The site on this flavin reductase family protein from Micromonosporaceae poses a problem of mixed chemistry. Its strands display valine, isoleucine and leucine beside serine and threonine, with helices, loops and a few charged residues nearby. A binder has to cover the greasy patches while leaving the polar groups with either a hydrogen-bond partner or access to water.

Target sequence: MDGQPVSGESLRELFRQQACSVSVVTVLADPPVGFTATSLTSVSLSPPVVSFCSDLAGSCWSQLAQTDQVGVNLLREEQVDVARAFAARGIDRFSAARWHRGLSGVPLIDGALGWLECRVIERVIAGGQAIVLARPTRARVDGAGRPLLYHQGRYVALRDLPRQRVPQPETVDADA

Starting design, a 64-residue minibinder: MKFKRKYKVSEQAFYKLYSQIIRVAEKSDSKVQQEGEEEFYLVSKKGPLMGIYRDKNGEFYLEV

A model of the two together, with the target as the first chain:
């Protein structure tokens, strides 16, 4: 079949099938602000660039629009409550997690699988949405633990597949 | 179409950027303009905002 012209409904249906890692984007501010994102993307390794999407109507945008220093905190499967808190409105989000300020001053979520301190380099604004590009300048990866995932509107965890006697698939993007 | 910055990206990043562009266009009055099989632009009423494409040498790029 040739497929169909793209529509908002067809896009929503397709991306509902996509599994995403869950991050909390934190912004240098006093008091601190942050939000849960499922859009984290590694854009380039050389130079290092990541991206995430942000809603201009969200509570963090006024700070994110003005402040170049952000943190990106990749959550563990045990941190579902943190992910929910940073997606909720009208609560003290930072009371839901232990956190500390990194060298840049950005909040970093304790217990995360890893985090980046980043400098925002582009804000691509399209109506009420933005694609934010940022350059990581500092990073920590714990190396232990499993990521929190989001799939079909639900927070989920990895499950190992049974071991099989087949060749490992090549990791195409790792060779890029 | 003039952009300020150009980044070489991996093939995996290209497809993830495509899904970001589609998601943003769905939630805004901007649209995705396709200029070739692997050449997409996020376009507002004021003009193009972002482009991703594969060049003639097979390399993938992002321009903003």
């Amino acid at each position: 079949m040739d497929g169909q012209p793209v529509s908002g409904e067809s896009l929503r249906e397709l991306f509902r099938q996509q599994a995403c890692s869950v991050s909390v984007v934190t912004v240098l501010a006093d008091p601190p602000v942050g939000f849960t994102a499922t859009s984290l993307t590694s854009v380039s390794l050389s130079p290092p660039v990541v991206s995430f999407c942000s809603d201009l109507a969200g509570s963090c945008w006024s700070q994110l629009a003005q402040t170049d220093q952000v943190g990106v905190n990749l959550l563990r499967e045990e941190q579902v409550d943190v992910a929910r808190a940073f997606a909720a409105r009208g609560i003290d989000r930072f009371s839901a997690a232990r956190w500390h300020r990194g060298l840049s001053g950005v909040p970093l979520i304790d217990g995360a699988l890893g985090w980046l301190e980043c400098r925002v380099i582009e804000r691509v604004i399209a109506g009420g949405q933005a694609i934010v590009l940022a350059r990581p300048t500092r990073a920590r990866v714990d190396g232990a633990g499993r990521p929190l995932l989001y799939h079909q509107g639900r927070y989920v965890a990895l499950r190992d597949l049974p071991r099989q006697r087949v060749p490992q698939p090549e990791t195409v993007d790792a060779d890029a | 179409m003039k952009f300020k910055r150009k980044y070489k990206v991996s093939e995996q990043a290209f497809y993830k950027l495509y899904s970001q562009i589609i998601r943003v266009a769905e939630k805004s009055d901007s649209k995705v303009q396709q200029e070739g099989e692997e050449e997409f632009y996020l376009v507002s009423k004021k003009g193009p905002l972002m482009g991703i494409y594969r060049d003639k040498n097979g390399e993938f790029y992002l321009e903003v």

The binder faces this surface with a helix and several strands. Each mutant is built on the running best, initially the starting design, and compared with it. Every structure and outcome here is computed, so a prediction decides each comparison and nothing is measured in an assay. Residues belong to the binder unless they are identified as the target's.

## Mutant 1: two hydrophobic swaps in the helix

Glu11→Val/Leu17→Trp makes a far poorer predicted binder. In the starting helix, Leu17 rests against target Val43, while Glu11 has no steady partner. The mutant cannot be placed reliably on the target, so its contacts are unknown. A bulky indole may not fit where leucine sits, though the two swaps are not separated.

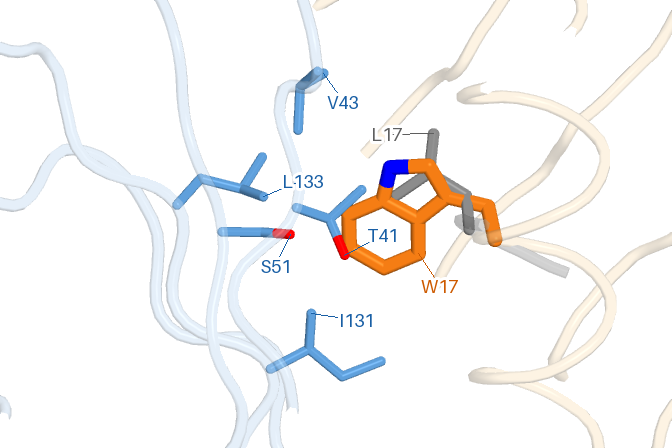
Leu17→Trp, with the old side chain in gray, the new one in orange, and target residues including Thr41, Val43 and Ile131 in blue. Throughout, dashed lines are the polar contacts of just the one model drawn; a bond that most other predictions lack is treated as absent in the text.

## Mutant 2: longer polar side chains

With Gln12→Arg/Ser30→Gln, predicted affinity decreases. Helix position 12 makes no lasting contact with either side chain. In the loop, Ser30 only grazes target Ala126 and Gly127, whereas glutamine settles against that alanine. These contacts do not explain the decline.

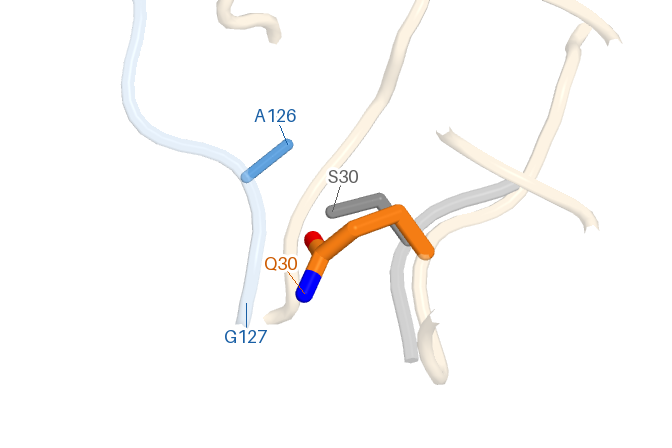
Ser30→Gln beside target Ala126 and Gly127.

## Mutant 3: an imidazole and a hydroxyl

Lys8→His/Ala13→Ser scores about level with the running best. Ser13 keeps alanine's contact with target Val43 and adds hydrogen bonds to the backbone of target Ser42 and Val43. Position 8, on the first strand, remains marginal. The new bonds may only repay the cost of taking polar groups out of water.

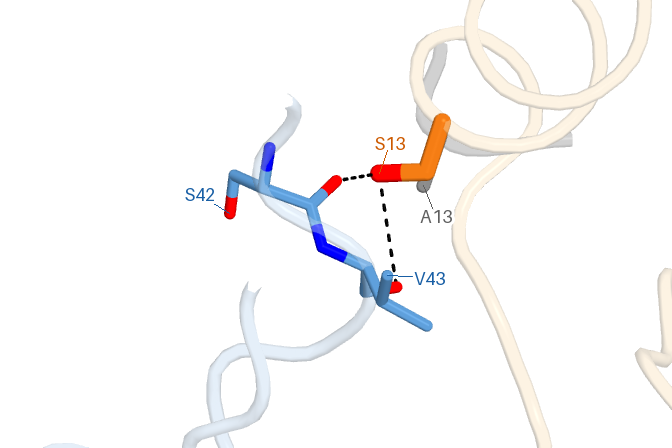
Ala13→Ser with target Ser42 and Val43.

## Mutant 4: proline in the helix

The modelled interface deteriorates with Glu11→Leu/Ser19→Pro. Position 11 still has no steady partner, and proline touches target Phe15 as serine does, but neighboring Gln20 loses its contact with target Ile131. Proline lacks the backbone NH that a helix uses for hydrogen bonding, so a local distortion is plausible.

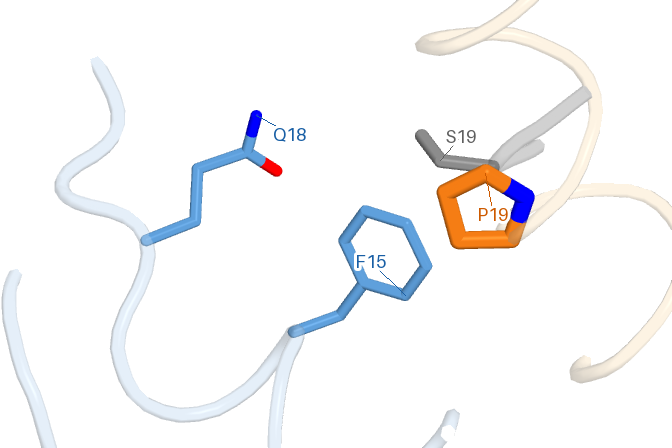
Ser19→Pro near target Phe15 and Gln18.

## Mutant 5: a glutamine and a charge reversal

Ala13→Gln/Glu26→Arg scores below the running best. Before the swaps, Ala13 sits against target Val43, and Glu26 touches target Gly8 and forms a salt bridge with target Arg12. The mutant's placement is too uncertain to read. Repulsion between arginines is a reasonable suspect, as is crowding at position 13.

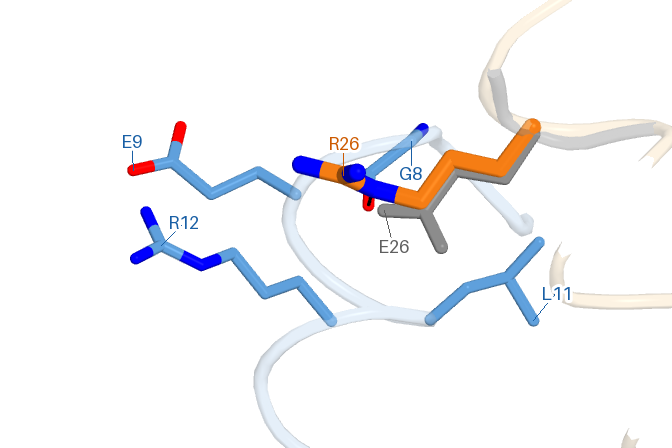
Glu26→Arg with target Gly8, Glu9, Leu11 and Arg12.

## Mutant 6: a ring and an amide

Gln12→Phe/Ser19→Gln leaves predicted affinity essentially unchanged. Phe12 finds no steady contact. Gln19 stays against target Phe15 and reaches target Gln18 with a hydrogen bond, which brings no net gain in this pairing.

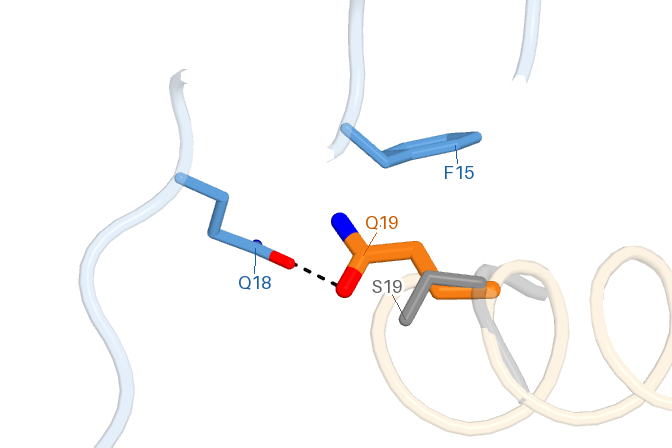
Ser19→Gln beside target Phe15 and Gln18.

## Mutant 7: a loop and the fifth strand

Ser28→Trp/Leu62→Met is a poorer predicted binder. Ser28 hydrogen-bonds to the backbone of target Ala126; tryptophan gives that up to lie against target Gly128 and Gln129. Met62 keeps leucine's contact with target Leu133 and also reaches target Val43. Meanwhile, Gln20 loses target Ile131 and Lys27 loses target Gln129, suggesting that the new side chains disturb the seating of the helix.

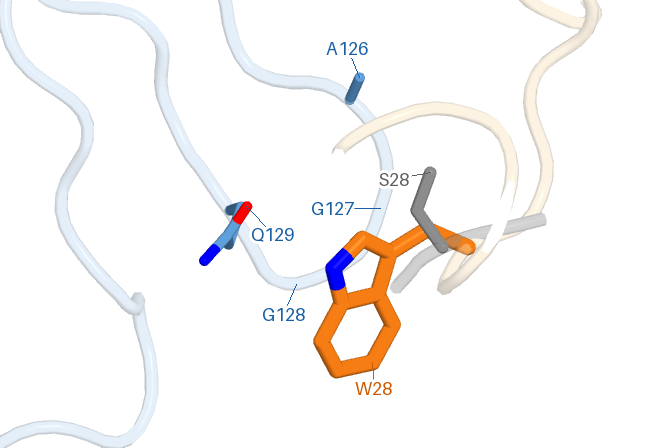
Ser28→Trp along target Ala126, Gly127, Gly128 and Gln129.

## Mutant 8: two conservative swaps

Predicted affinity increases with Lys16→Arg/Ser30→Ala, and this becomes the running best. Arginine lies against target Thr41 as lysine does, and Ala30 only brushes target Ala126. The added contact is farther along the helix, between Ile22 and target Arg12. A subtle shift in fit may be responsible, but neither swap can be credited alone.

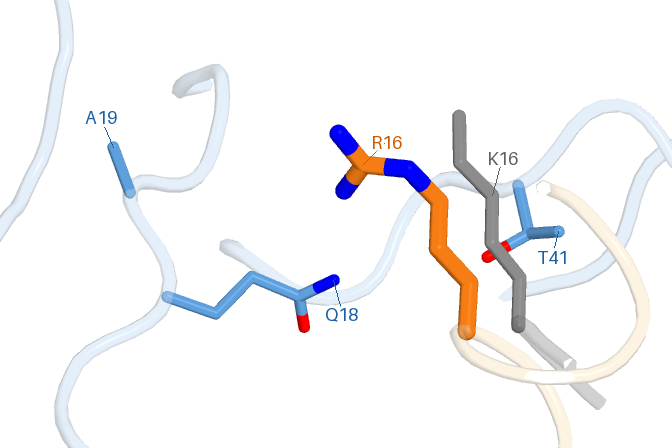
Lys16→Arg with target Gln18, Ala19 and Thr41.

## Mutant 9: phenylalanine and glycine in the strands

Lys8→Phe/Met50→Gly scores far below the running best. Lys8 is peripheral, whereas Met50, on the fourth strand, covers target Ile131. No dependable arrangement emerges for the mutant. Glycine removes a hydrophobic side chain and tends to destabilize strands, making it the likelier cause.

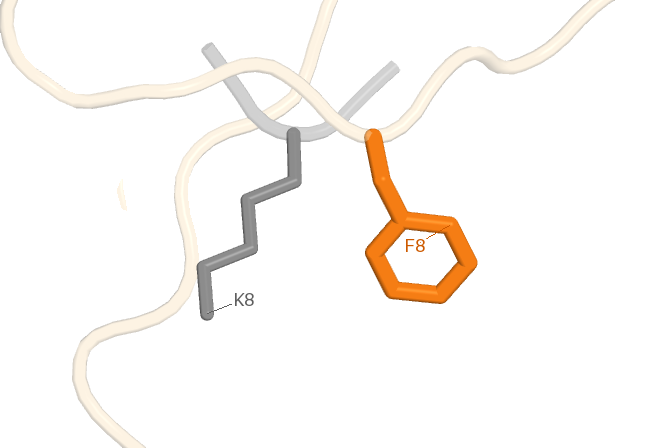
Lys8→Phe, with no target residue close enough to be drawn.

## Mutant 10: the helix's aliphatic residues

With Leu17→Gln/Val24→Tyr, the modelled interface deteriorates sharply. In the running best, Leu17 lightly touches target Val43 and Ser51, and Val24 nestles against target Gln129 and Ile131. The mutant's contacts cannot be assigned with confidence. Either a polar amide beside the target's valine or a large ring in Val24's space could spoil the fit.

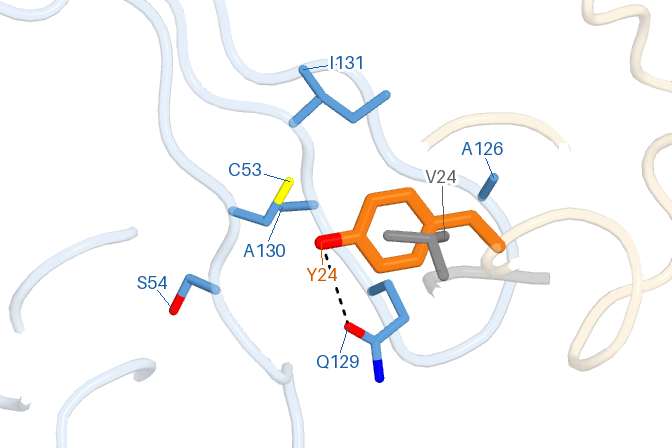
Val24→Tyr among target residues including Ala126, Gln129 and Ile131.

## Mutant 11: short hydroxyl side chains

Arg16→Thr/Gln20→Ser decreases predicted affinity. Thr16 still meets target Thr41, but much changes at position 20. Glutamine hydrogen-bonds to the target's Ser39 backbone, Thr41 and Ser51, while lying against target Cys53 and Ile131. Serine retains only glancing contacts and is probably too short to reach those polar partners.

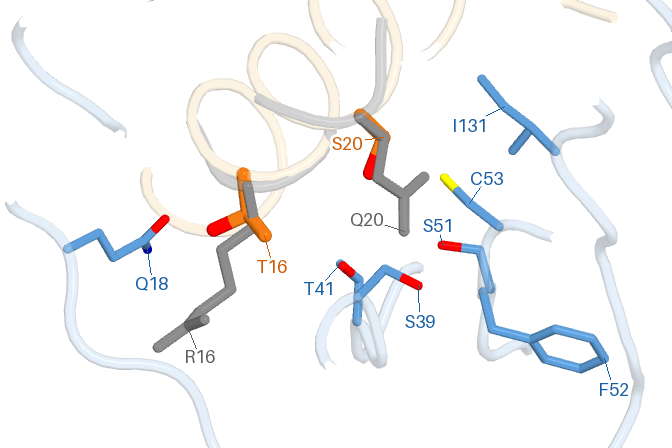
Gln20→Ser and Arg16→Thr, with target residues including Ser39, Thr41, Ser51 and Cys53.

## Mutant 12: a loop and the fourth strand

Ala30→Gln/Leu49→Phe is a much poorer predicted binder. Both original residues face target Ala126, Leu49 closely and Ala30 faintly. The mutant has no trustworthy placement, so crowding around that alanine is only an inference. Gln30 also features in the decline of mutant 2, which cautions against blaming phenylalanine alone.

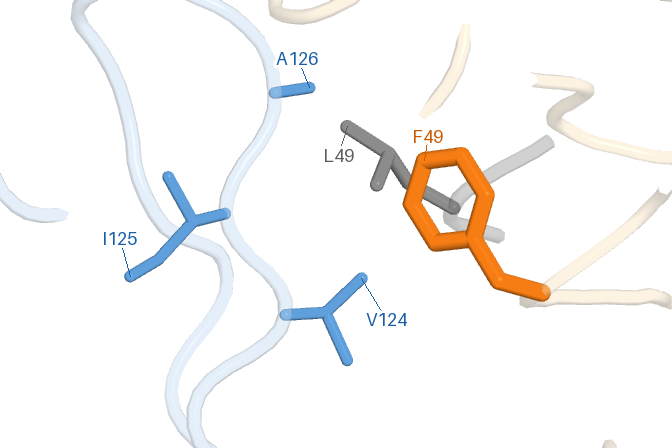
Leu49→Phe near target Val124, Ile125 and Ala126.

## Mutant 13: two leucines

The modelled interface holds steady with Lys8→Leu/Ile21→Leu. As before, position 8 skims target Val43 and Ser44, and position 21 skims target Ile131. Other changes appear to cancel: Leu17 closes on target Val43 and Ile22 moves from target Arg12 to target Leu11, while Tyr15 and Phe40 lose their respective contacts with target Phe15 and Leu11.

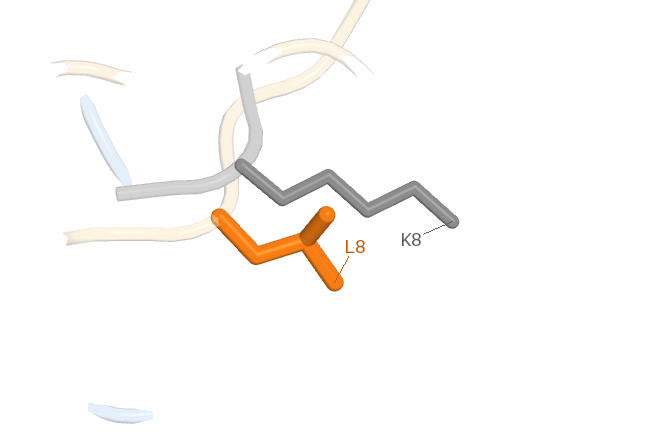
Lys8→Leu, with no target residue near enough to show.

## Mutant 14: the first strand and mid-helix

Tyr7→Ile/Ser19→Gln scores above the running best and replaces it. Tyr7 leans on target Pro47 and Val49, while isoleucine only grazes target Val43, Ser44 and Val49. Gln19 again touches target Phe15 and hydrogen-bonds to target Gln18. Elsewhere, Lys4 gains a salt bridge with target Glu122, Arg5 meets target Ile121 and Leu17 meets target Val43, although Phe40 loses target Leu11.

Since Gln19 brings no net gain in mutant 6, the smaller residue at position 7 may be letting the strand settle closer. The accompanying changes differ, however, so this remains tentative.

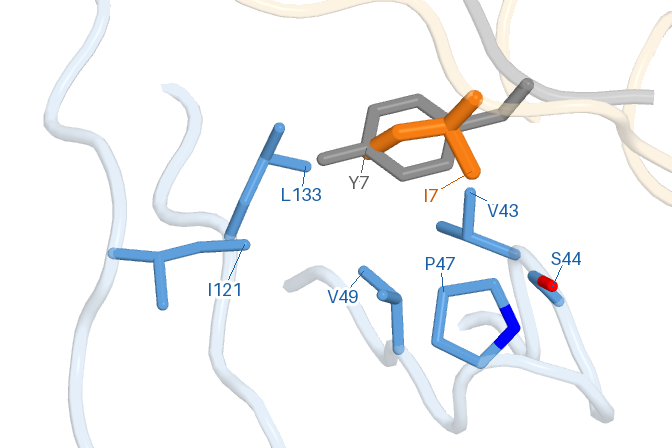
Tyr7→Ile with target residues including Val43, Ser44, Pro47 and Val49.

## Mutant 15: similar chemistry, shorter reach

Arg5→Lys/Gln20→Asn is about as good a predicted binder as the running best. Lys5 keeps the salt bridge with target Glu122 but loses arginine's packing and backbone hydrogen bond with target Ile121; Lys4's bridge also disappears. Asn20 still bonds to the target's Ser39 backbone and Thr41 and touches its Cys53, while letting go of its Ser51 and Ile131. Set beside the serine in mutant 11, this suggests that an amide preserves the interactions that matter most.

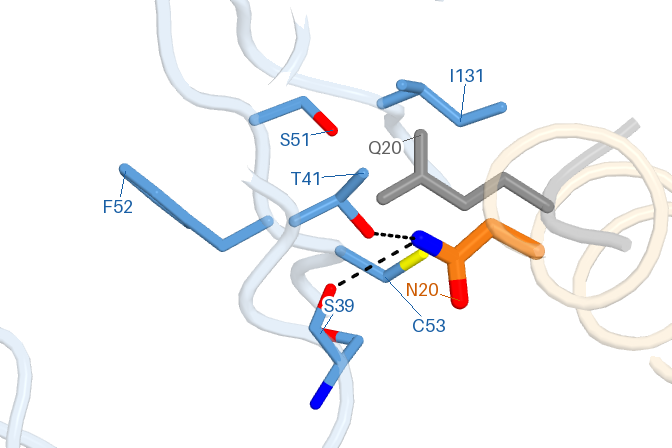
Gln20→Asn among target residues including Ser39, Thr41, Ser51 and Cys53.

## Mutant 16: redistributing bulk

Predicted affinity decreases steeply with Val24→Trp/Leu49→Val. Tryptophan extends beyond valine's partners, target Gln129 and Ile131, to target Val124, Ile125, Ala126 and Ala130. Position 49 shifts from target Ala126 to target Val124. Arg23 and Glu26 gain contacts with target Phe15 and Gly8, respectively, but Leu17 leaves target Val43 and Gln20 loses its bond to target Ser51. Despite its broad contact, the ring may lever the helix out of position, which would also fit the tyrosine in mutant 10.

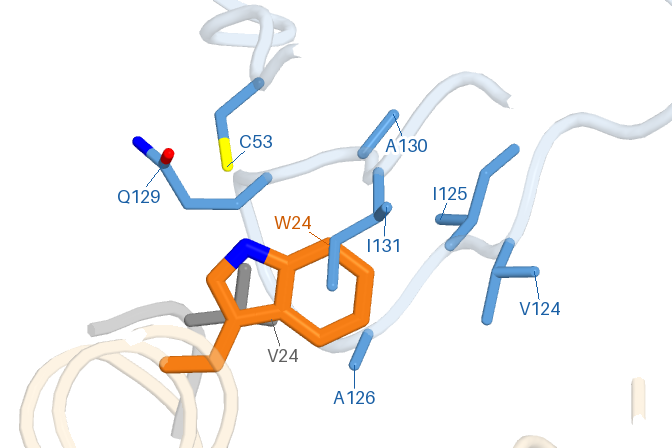
Val24→Trp with target residues including Val124, Ala126, Gln129 and Ile131.

## Mutant 17: threonine and histidine

The modelled interface improves greatly with Val9→Thr/Arg23→His, and both swaps are carried forward. In the loop before the helix, threonine keeps valine's branched shape and its contact with target Val43, adding a hydrogen bond to that residue's backbone. His23 likewise keeps arginine's contact with target Cys53 and adds a hydrogen bond to target Gln129. Val24 gains target Ala126, while Ala13 loses target Val43. Both swaps seem to satisfy a polar group without giving up their packing, though their shares of the gain are unknown.

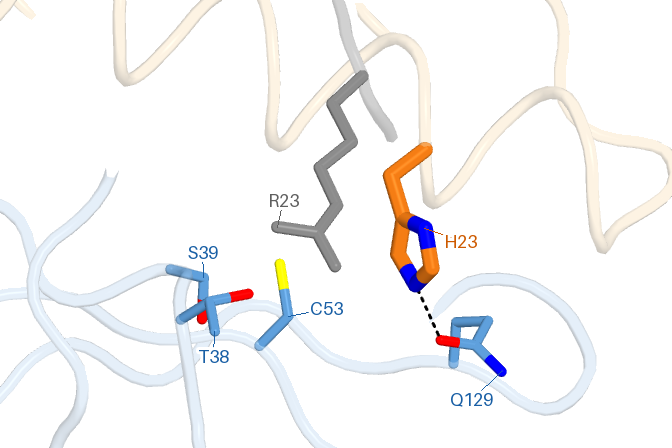
Arg23→His beside target Thr38, Ser39, Cys53 and Gln129.

## Mutant 18: one tyrosine in, one out

Arg5→Tyr/Tyr15→Asn scores below the running best. Arg5 lies along target Ile121 and Glu122 and pairs with the latter's charge; neutral tyrosine hardly reaches either. Tyr15 covers target Leu11 and Phe15, whereas asparagine finds no steady partner. Losing the salt bridge, the aromatic cover or both could explain the drop.

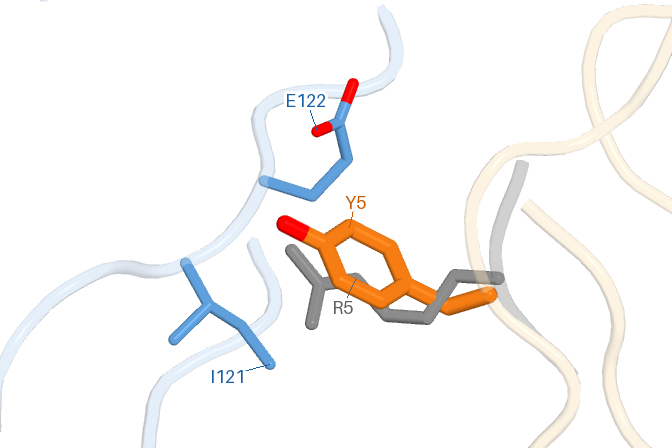
Arg5→Tyr near target Ile121 and Glu122.

## The resulting design

The overall best is mutant 17, which carries Tyr7→Ile/Val9→Thr/Lys16→Arg/Ser19→Gln/Arg23→His/Ser30→Ala. It is a far better predicted binder than the starting design, and its interface is modelled with confidence.

Final sequence: MKFKRKIKTSEQAFYRLYQQIIHVAEKSDAKVQQEGEEEFYLVSKKGPLMGIYRDKNGEFYLEV

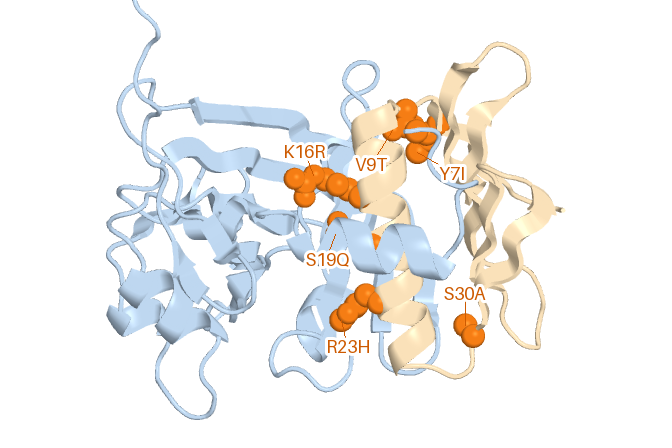
The whole final complex, with the target in pale blue, the binder in pale orange and the side chains that differ from the start as orange spheres.

## What this target wants

The predictions favor a helix that combines close packing with well-placed hydrogen bonds. Position 20 suits an amide that reaches the target's Ser39 backbone and Thr41: glutamine is retained, and asparagine appears tolerated. Thr9 and His23 are favored as a pair, bonding to the target's Val43 backbone and Gln129. Arg16 with Ala30, and Ile7 with Gln19, are likewise supported as pairs.

Around these polar contacts, the models favor nonpolar side chains of moderate size: Leu17 against target Val43, Val24 and Met50 against target Ile131, Leu49 against target Ala126, and Leu62 and Val64 against target Leu133. Aromatic rings find room over the target's helix, where Tyr15 and Tyr18 cover target Leu11. Complementary charges complete the interface, with a positive residue at position 5 for target Glu122 and Glu26 for target Arg12.

Because every mutant combines swaps, the cautions are inferences. The predictions argue against large rings at positions 17, 24, 28 and 49, proline at 19, serine at 20, glutamine at 30, glycine at 50 and a reversed charge at 26. An extra contact alone is a poor guide to predicted affinity here, and a swap looks most promising when the neighboring packing and hydrogen bonds survive it.